# An antibody Fv against a glutaredoxin-like domain

This site on the glutaredoxin-like domain DUF836 posed a mixed chemical problem. A tryptophan lay beside glycines and aspartates, with histidines and arginines nearby, so a binder faced an aromatic ring, bare backbone and charges of both signs.

Target sequence: MVTLTFLTRADCHLCETARKAIAEAVAGRDVNVDEIDIDSDDDLSGQYGWDVPVVLLNGRQHSFHRVDTDRLSKALAALGA

Starting Fv: VH: QVQLQESGPGLVKPSETLSLTCTVSGFSITKSNLHWVRQAPGKGLEWLGVIYGGRKSYYNTPFTSRLTISVDTSKNQFSLKLSSVTAADTAVYYCARDSDRYFDHWGQGTLVTVSS VL: EIVLTQSPDFQSVTPKEKVTITCRASQSIDDDLHWYQQKPDQSPKLLIKHASTLQSGIPSRFSGSGSGTDFTLTINSLEAEDAATYYCQQFWSGILTFGQGTKLEIK

Here is the predicted structure of the unmutated complex.
């Protein structure tokens, strides 16, 4: 099982676009999606404030700013999802 | 009330380092994305780069070897250093804050002339 | 790098008329396009965000439309104070770019 961590922020237009791409890429796959609002913690917002939306796969950064559904789908398949 | 204000020398000699400071107020510098944008006389806007909270900087491709953006949170300031300047670096320099990758607040701009 | 190409570069306009300015992206950027107004010796001012959302405090005569690669800024009834240079801006793939600008002058 692959864990996808989705780092987001409220009122984030890019995050909404990324959420749709993630939903499409993970459909029918054994993936645990963990969405985290970076403004819940000053360290997260300081670390990721420009980068959001961010996708981590098993703790490793896969993408930032934009999520490409096909690229993400290939990465999930490569991890056995 | 959100405010940004640029300061620094208006004249820089070729090959030297251009150094500017933006003083901010009315928001948390550590929770903000802060940018430098410039405009050569009679020309359009050019994005230079961004920093947030003194943690990460991203620079536009032509500037990756010459540009440094840094933060002093104790002074509510962030700074630009552009090394090895030429006449092509003559411009009005703006600091700006983004809100979701568009710029909702700008400084007034400061002209920097690169001349012998 | 995503190039934004505006048309026209310059337009002489008459008050009360409808004015349209276009911005074309070199690849699809969905609705990630924003419009700014810049008057002489002033900093830019945000007009439209996300292609079509009017910024608070901007007169309703301004509107934006488009998605993908073709975007339009419209001024429905031009006022003399609308003489300025207009820029489109995108952020799609980590590098932020502006169009080259469109200058409007009053006849």
């Amino acid at each position: 099982m692959v864990t996808l961590t989705f780092l987001t922020r409220a009122d984030c237009h890019l995050c909404e676009t990324a959420r749709k791409a993630i939903a499409e890429a993970v459909a029918g796959r054994d993936v645990n999606v963990d969405e985290i609002d970076i403004d819940s913690d000053d360290d997260l917002s300081g670390q990721y404030g420009w980068d959001v939306p961010v996708v981590l796969l098993n703790g490793r950064q896969h993408s930032f700013h934009r999520v490409d559904t096909d690229r993400l789908s290939k990465a999930l398949a490569a991890l056995g999802a | 009330q959100v405010q940004l204000q640029e300061s620094g020398p208006g004249l820089v000699k070729p090959s030297e380092t251009l150094s500017l400071t933006c003083t901010v107020s009315g928001f948390s510098i550590t929770k903000s994305n802060l940018h430098w944008v410039r405009q050569a006389p009679g020309k359009g806007l050019e994005w230079l780069g961004v920093i947030y909270g003194g943690r990460k900087s991203y620079y536009n491709t032509p500037f990756t070897s010459r540009l440094t953006i840094s933060v002093d949170t104790s002074k509510n300031q962030f700074s630009l250093k552009l090394s090895s300047v030429t006449a092509a670096d003559t411009a009005v320099y703006y600091c700006a804050r983004d809100s979701d990758r568009y710029f909702d607040h700008w400084g007034q701009g400061t002209l920097v002339t690169v001349s012998s | 790098e995503i190039v934004l190409t505006q048309s026209p570069d310059f337009q002489s306009v008459t008050p009360k008329e409808k004015v349209t300015i276009t911005c074309r992206a070199s690849q699809s950027i969905d609705d990630d396009l924003h419009w700014y107004q810049q008057k002489p010796d002033q900093s830019p001012k945000l007009l439209i965000k996300h292609a079509s959302t009017l910024q608070s405090g901007i007169p309703s005569r301004f509107s934006g439309s488009g998605s993908g690669t073709d975007f339009t800024l419209t001024i429905n009834s031009l006022e003399a104070e609308d003489a300025a240079t207009y820029y489109c801006q995108q952020f799609w793939s980590g590098i932020l770019t502006f169009g080259q600008g469109t200058k409007l002058e009053i006849k």

All structures were computed, and each change in binding reflects how a structure prediction model rated that variant's interface, not a measurement. Numbering is sequential along each chain and follows no antibody scheme. Binder residues are marked heavy or light, and all others are the target's. Each trial was made from, and compared with, the best design so far, called the parent.

## CDR-H3 and the light-chain rim

Trial 1 made the swap heavy D98E, lengthening an aspartate that only grazed target W50. Predicted binding was weaker. The variant could not be placed reliably, so its contacts offered no explanation.

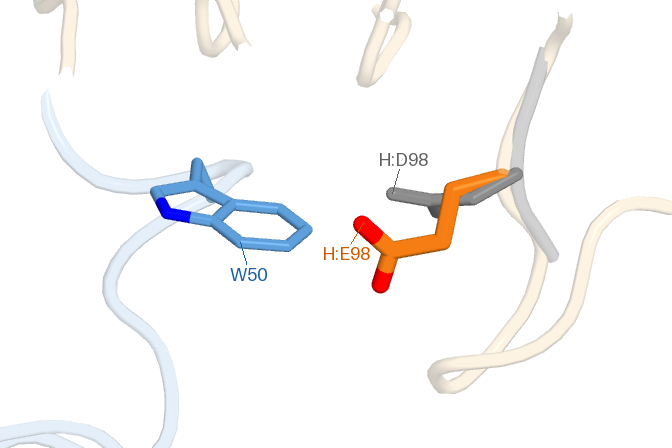
Heavy D98E near target W50, overlaid on the parent's pose, with the old side chain gray, the new one orange and the target blue. The close-ups each come from a single predicted structure, whose polar contacts are dashed; the text counts only contacts that most of the models share.

Trial 2 combined light D31F and light G94A. The aspartate had rested against target H13 and hydrogen-bonded to it, while the glycine brushed H65. Predicted affinity was lower. No dependable pose emerged, and neither swap could be singled out.

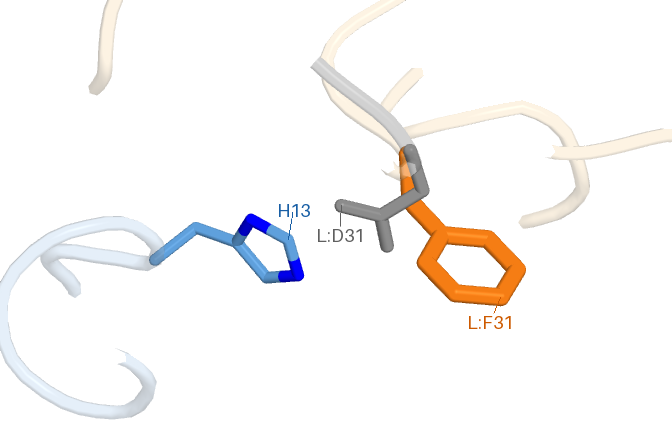
Light D31F beside target H13.

In trial 3, heavy D100I removed an aspartate that lay against target C12 and H13 and bonded to the H13 backbone. Heavy R101I removed an arginine that contacted L14 and W50 and hydrogen-bonded to H65 and the backbone of W50 and V52. The pair gave weaker predicted binding. The pose was uncertain, but isoleucine side chains cannot form hydrogen bonds, which may account for the loss.

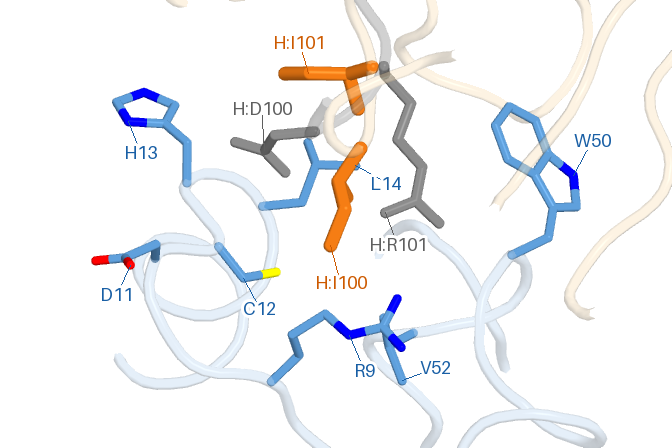
Heavy D100I and R101I overlaid on the parent's pose, near target C12, H13, L14, W50 and V52.

## The walls around target W50

Trial 4 tested heavy Y52N in CDR-H2. The tyrosine had stretched along target G46 through W50, hydrogen-bonding to D51 and the Q47 backbone. Predicted binding was far stronger, and this variant became the parent. Asparagine stayed against G49 and W50 and bonded to the G46 backbone. Glycines leave a helix's main chain accessible, and a short amide probably fitted there better than a broad ring.

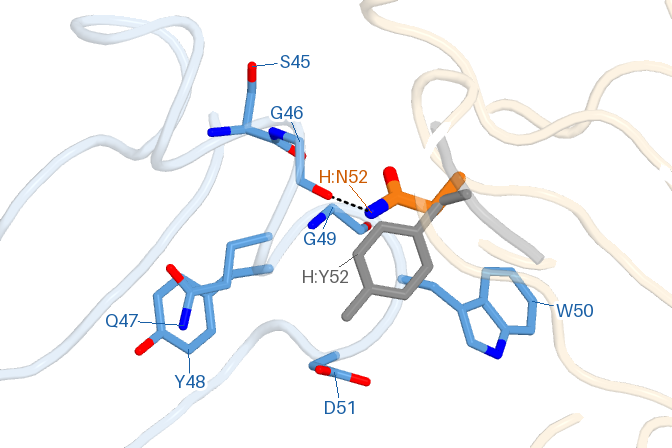
Heavy Y52N along target S45 through D51.

Trial 5 paired heavy R101F with light W92S. The arginine had touched target L14 and W50 and bonded to the W50 and V52 backbone, while the tryptophan leaned on R66 and bonded to it through its own main chain. Predicted affinity came out lower. Phenylalanine kept the nonpolar contacts without the hydrogen bonds, and serine hardly reached R66. Either loss could have mattered.

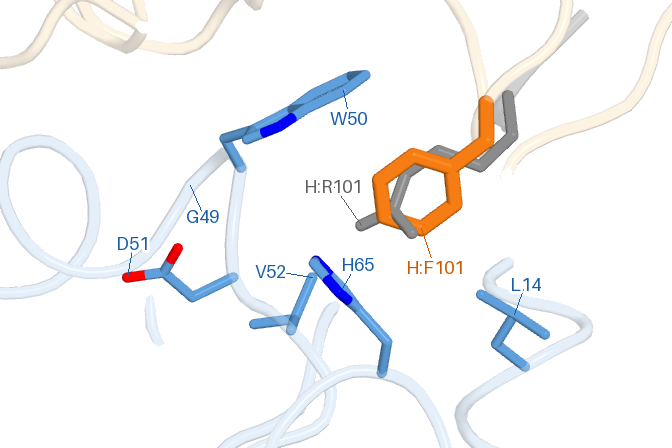
Heavy R101F among target L14, W50, V52 and H65.

Trial 6 brought in heavy N52A and heavy D98S. The asparagine had bonded to the target G46 backbone and touched G49 and W50, and the aspartate skimmed W50. Binding was predicted to be weaker. Serine still skimmed W50 and alanine still met G49 and W50, leaving the missing backbone bond as a plausible cause, though not an isolated one.

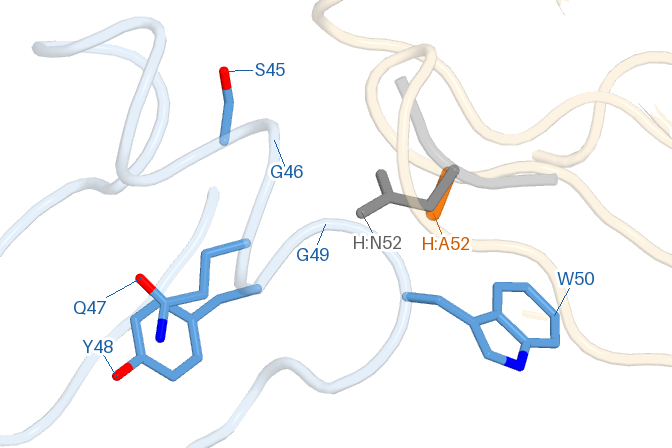
Heavy N52A beside target G46, G49 and W50.

Trial 7, light F91N, replaced a CDR-L3 ring that sat against target W50 and H65. Predicted affinity was higher, and the swap was carried forward. The asparagine itself only brushed L14, but the light G94 backbone now bonded to W50, and light L96 settled against that tryptophan. Removing the ring apparently let the rest of the loop approach.

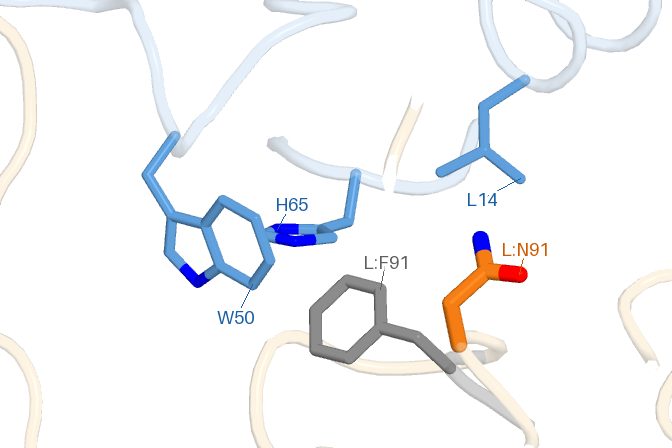
Light F91N with target L14, W50 and H65.

## Charged edges and backbone contacts

Trial 8 tested heavy K31Y, where the CDR-H1 lysine had formed a salt bridge with target D42 and bonded to the D39 backbone. The result was weaker predicted binding. Tyrosine lay against D42 and S45 and hydrogen-bonded to D42, and heavy R101 gained a bond to H65. These probably did not repay the loss of a positive charge at an acidic edge.

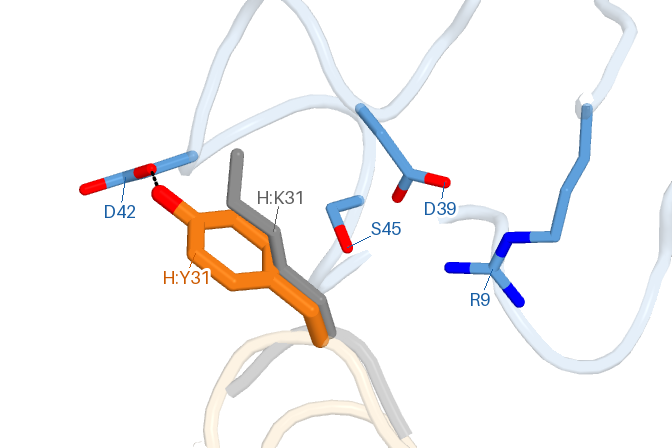
Heavy K31Y near target D39, D42 and S45.

Trial 9 joined heavy N52Q to heavy R101N. Both original residues had bonded to target backbone, the asparagine at G46 and the arginine at W50 and V52. Predicted affinity was far lower. With no trustworthy pose, one can only suspect that lengthening one side chain and shortening the other put both out of register.

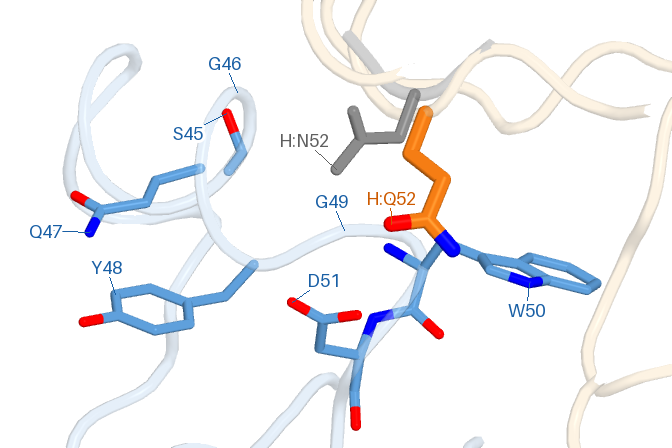
Heavy N52Q overlaid on the parent's pose, along target S45 through D51.

Trial 10 made light D32S and light N91G, replacing an aspartate salt-bridged to target R66 and an asparagine that grazed L14. Predicted binding was weaker than the parent's. Serine just reached L14, and glycine made no lasting contact. Heavy N52 gained a bond to the S45 backbone, but heavy K56 left Q47 and heavy R101 exchanged its V52 bond for one to H65. The lost salt bridge or a looser loop may have been responsible.

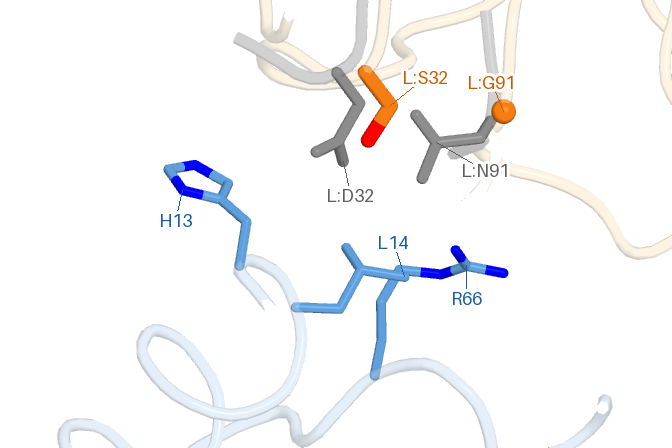
Light D32S and N91G near target H13, L14 and R66.

## CDR-L3 and the heavy loops across W50

Trial 11 combined light S93D, at a serine that brushed target H65, with light L96I, at a leucine resting on W50. Predicted binding was stronger, and both swaps entered the parent. Each new residue made much the same contact as the old one, while heavy Y58 settled against D51 and heavy D100 eased off H13. These small shifts did not clearly explain the gain.

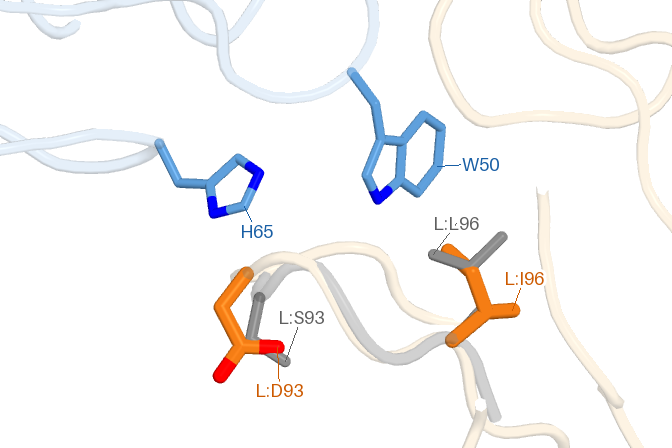
Light S93D and L96I with target W50 and H65.

Trial 12 introduced heavy N33F and light D32E. The asparagine had touched target W50 and bonded to the G49 backbone, and the aspartate had paired with R66. Affinity was predicted to be lower. Phenylalanine contacted R9, G49 and W50 without the hydrogen bond, and glutamate lay against L14 instead of pairing with R66. The salt bridges from heavy R55 to D43 and light D30 to R66 also disappeared, suggesting that added bulk had displaced polar partners.

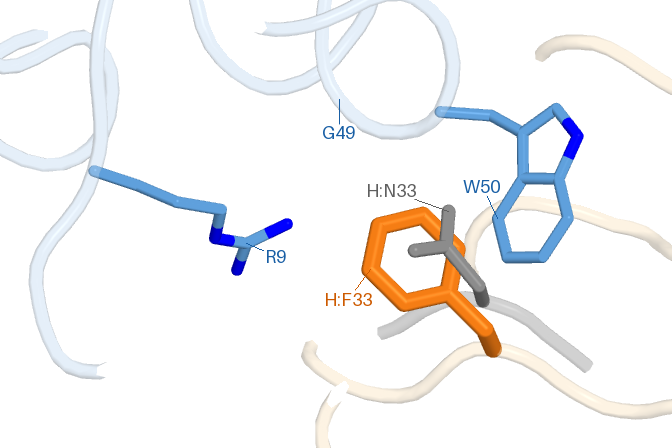
Heavy N33F beside target R9, G49 and W50.

Trial 13 replaced two glycines through heavy G53N and light G94I. The first had skimmed target G46, and the second had bonded through its backbone to W50 and H65. Predicted affinity was higher, so both were kept. The asparagine rested on G46 and bonded to the side chain and backbone of S45. Isoleucine gave up the W50 bond but kept the one to H65, and nestled against W50, F64 and H65. Heavy N52 also gained a bond to the S45 backbone, and heavy R101 one to H65. The polar network, the nonpolar burial or both could have helped.

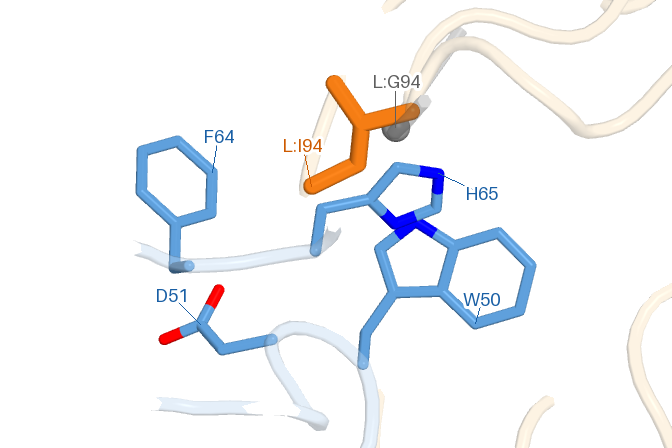
Light G94I among target W50, D51, F64 and H65.

## The light-chain rim and the CDR-H2 face

Trial 14, light D31P, changed the aspartate that touched target H13 and hydrogen-bonded to it. Predicted binding was essentially unchanged, and the parent stayed. Proline kept the contact without the bond, and light D30 lost its salt bridge to R66, so neither interaction seemed essential here.

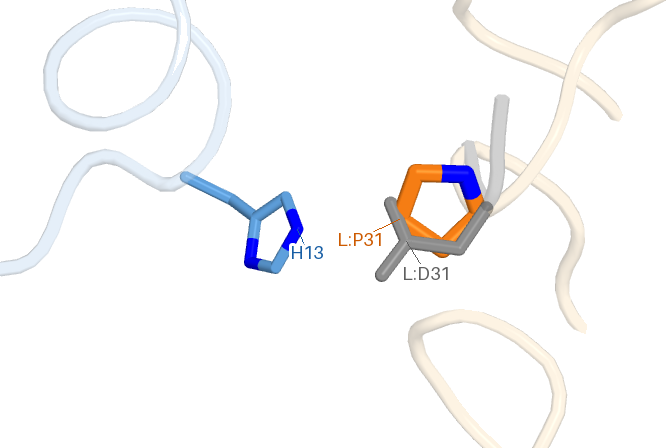
Light D31P beside target H13.

Trial 15 tested heavy N52D, where the amide had touched target G49 and bonded to the S45 and G46 backbone. Predicted affinity was lower. Aspartate contacted G49 and W50 and formed a salt bridge with R9, but heavy K31 lost its bridge to D42 and heavy N53 loosened its hold on the helix. Aspartate resembles asparagine in shape but its carboxylate cannot donate to backbone carbonyls, which was the likely difficulty.

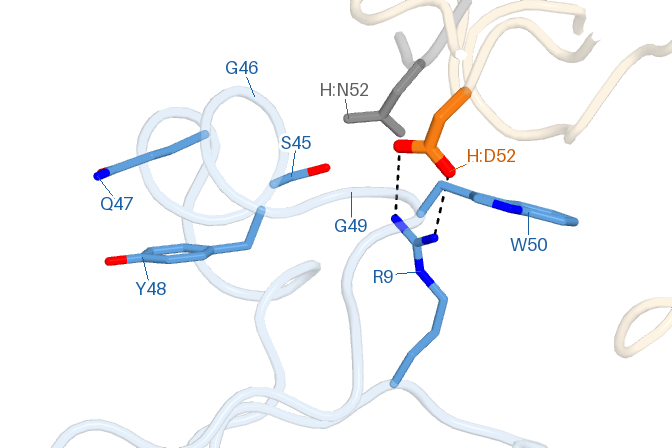
Heavy N52D with target R9 and S45 through W50.

Trial 16 paired heavy N52S, at that same backbone-bonded asparagine, with heavy D98M, at the aspartate grazing target W50. Predicted binding was far weaker. Both new residues contacted W50, and serine bonded to its backbone instead of to S45 and G46. Heavy N53 lost its bond to the S45 side chain and its G46 contact, and heavy R101 no longer lay against W50. The new contacts may have displaced more useful ones.

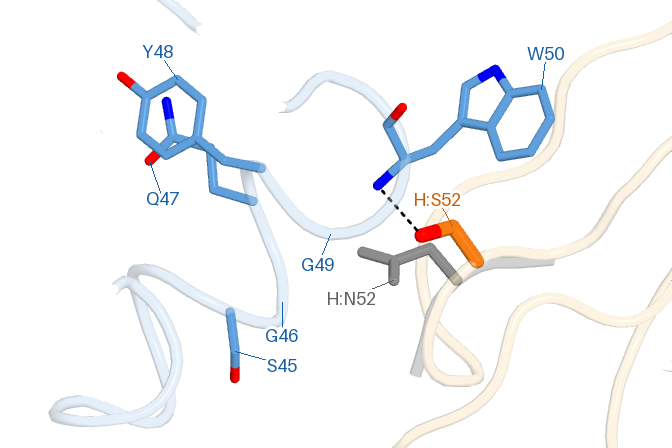
Heavy N52S along target S45 through W50.

Trial 17 made light W92Y, at a tryptophan that leaned on target R66 and bonded through its backbone to H65. Predicted affinity stayed about level, and the swap was not kept. Tyrosine reproduced both interactions, suggesting that either ring could support the arginine.

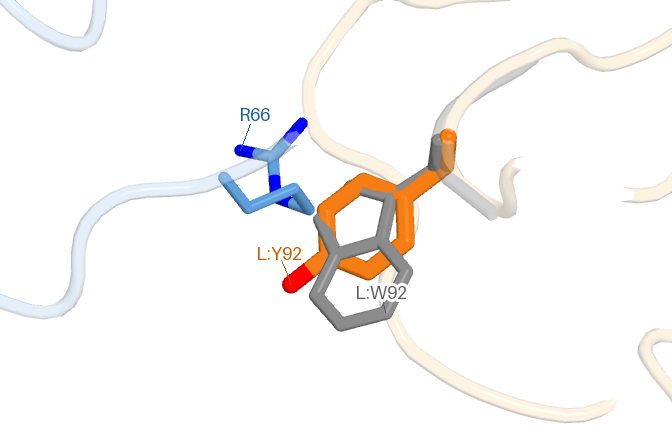
Light W92Y beside target R66.

Trial 18 combined heavy N52Y with light D93E. The asparagine had bonded to the target S45 and G46 backbone, and the aspartate's main chain to H65. Binding was predicted to be weaker. Glutamate preserved its bond, whereas tyrosine spread over R9, I38, G49 and W50 and bonded to D39. Some neighbours found new partners, but heavy K31 lost its D42 salt bridge and heavy N53 left G46 and the S45 backbone. The ring was the likelier cause, in keeping with trial 4.

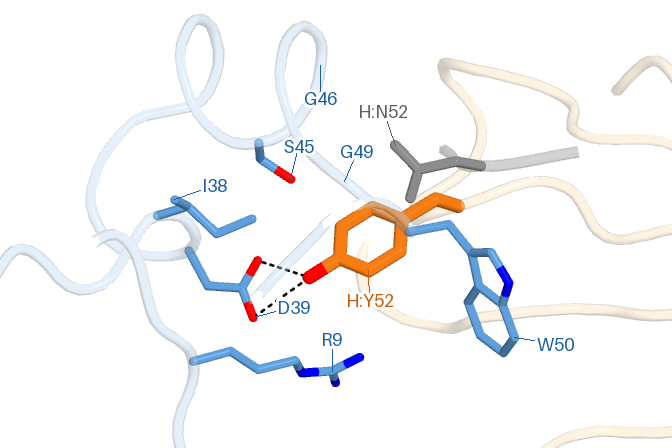
Heavy N52Y near target R9, I38, D39, G49 and W50.

## The whole interface

The best design came from trial 13 and carried heavy Y52N and G53N with light F91N, S93D, G94I and L96I. Its predicted binding was far stronger than that of the start, and its interface was modelled with confidence.

Final Fv: VH: QVQLQESGPGLVKPSETLSLTCTVSGFSITKSNLHWVRQAPGKGLEWLGVINNGRKSYYNTPFTSRLTISVDTSKNQFSLKLSSVTAADTAVYYCARDSDRYFDHWGQGTLVTVSS VL: EIVLTQSPDFQSVTPKEKVTITCRASQSIDDDLHWYQQKPDQSPKLLIKHASTLQSGIPSRFSGSGSGTDFTLTINSLEAEDAATYYCQQNWDIIITFGQGTKLEIK

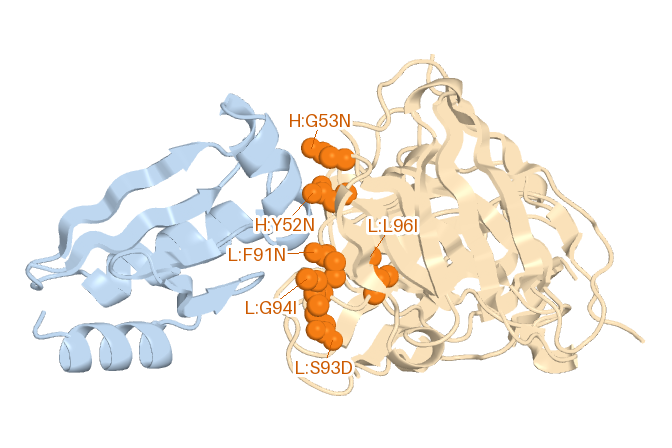
The final complex, with the target pale blue, the binder pale orange and the side chains that differ from the start as orange spheres.

Against the target's S45 to G49 stretch, the predictions favored short amides able to bond to backbone. The evidence was clearest for asparagine at heavy 52, while asparagine at heavy 53 was tested only in a pair. Around W50, they favored an enclosure that included heavy Y58 and isoleucines at light 94 and 96, with asparagine preferred to phenylalanine at light 91. Arginine at heavy 101 supplied both nonpolar contact and backbone bonds, and every variant lacking it fared worse, although each carried a second swap.

At the edges, the predictions favored complementary charge, with lysine at heavy 31 facing target D42 and, less certainly, aspartate at light 32 facing R66. Light 31 tolerated proline, and light 92 accepted tyrosine as readily as tryptophan. The changes to avoid were bulk or negative charge at heavy 52 and, more broadly, giving up the heavy chain's backbone bonds or salt bridges for nonpolar contact.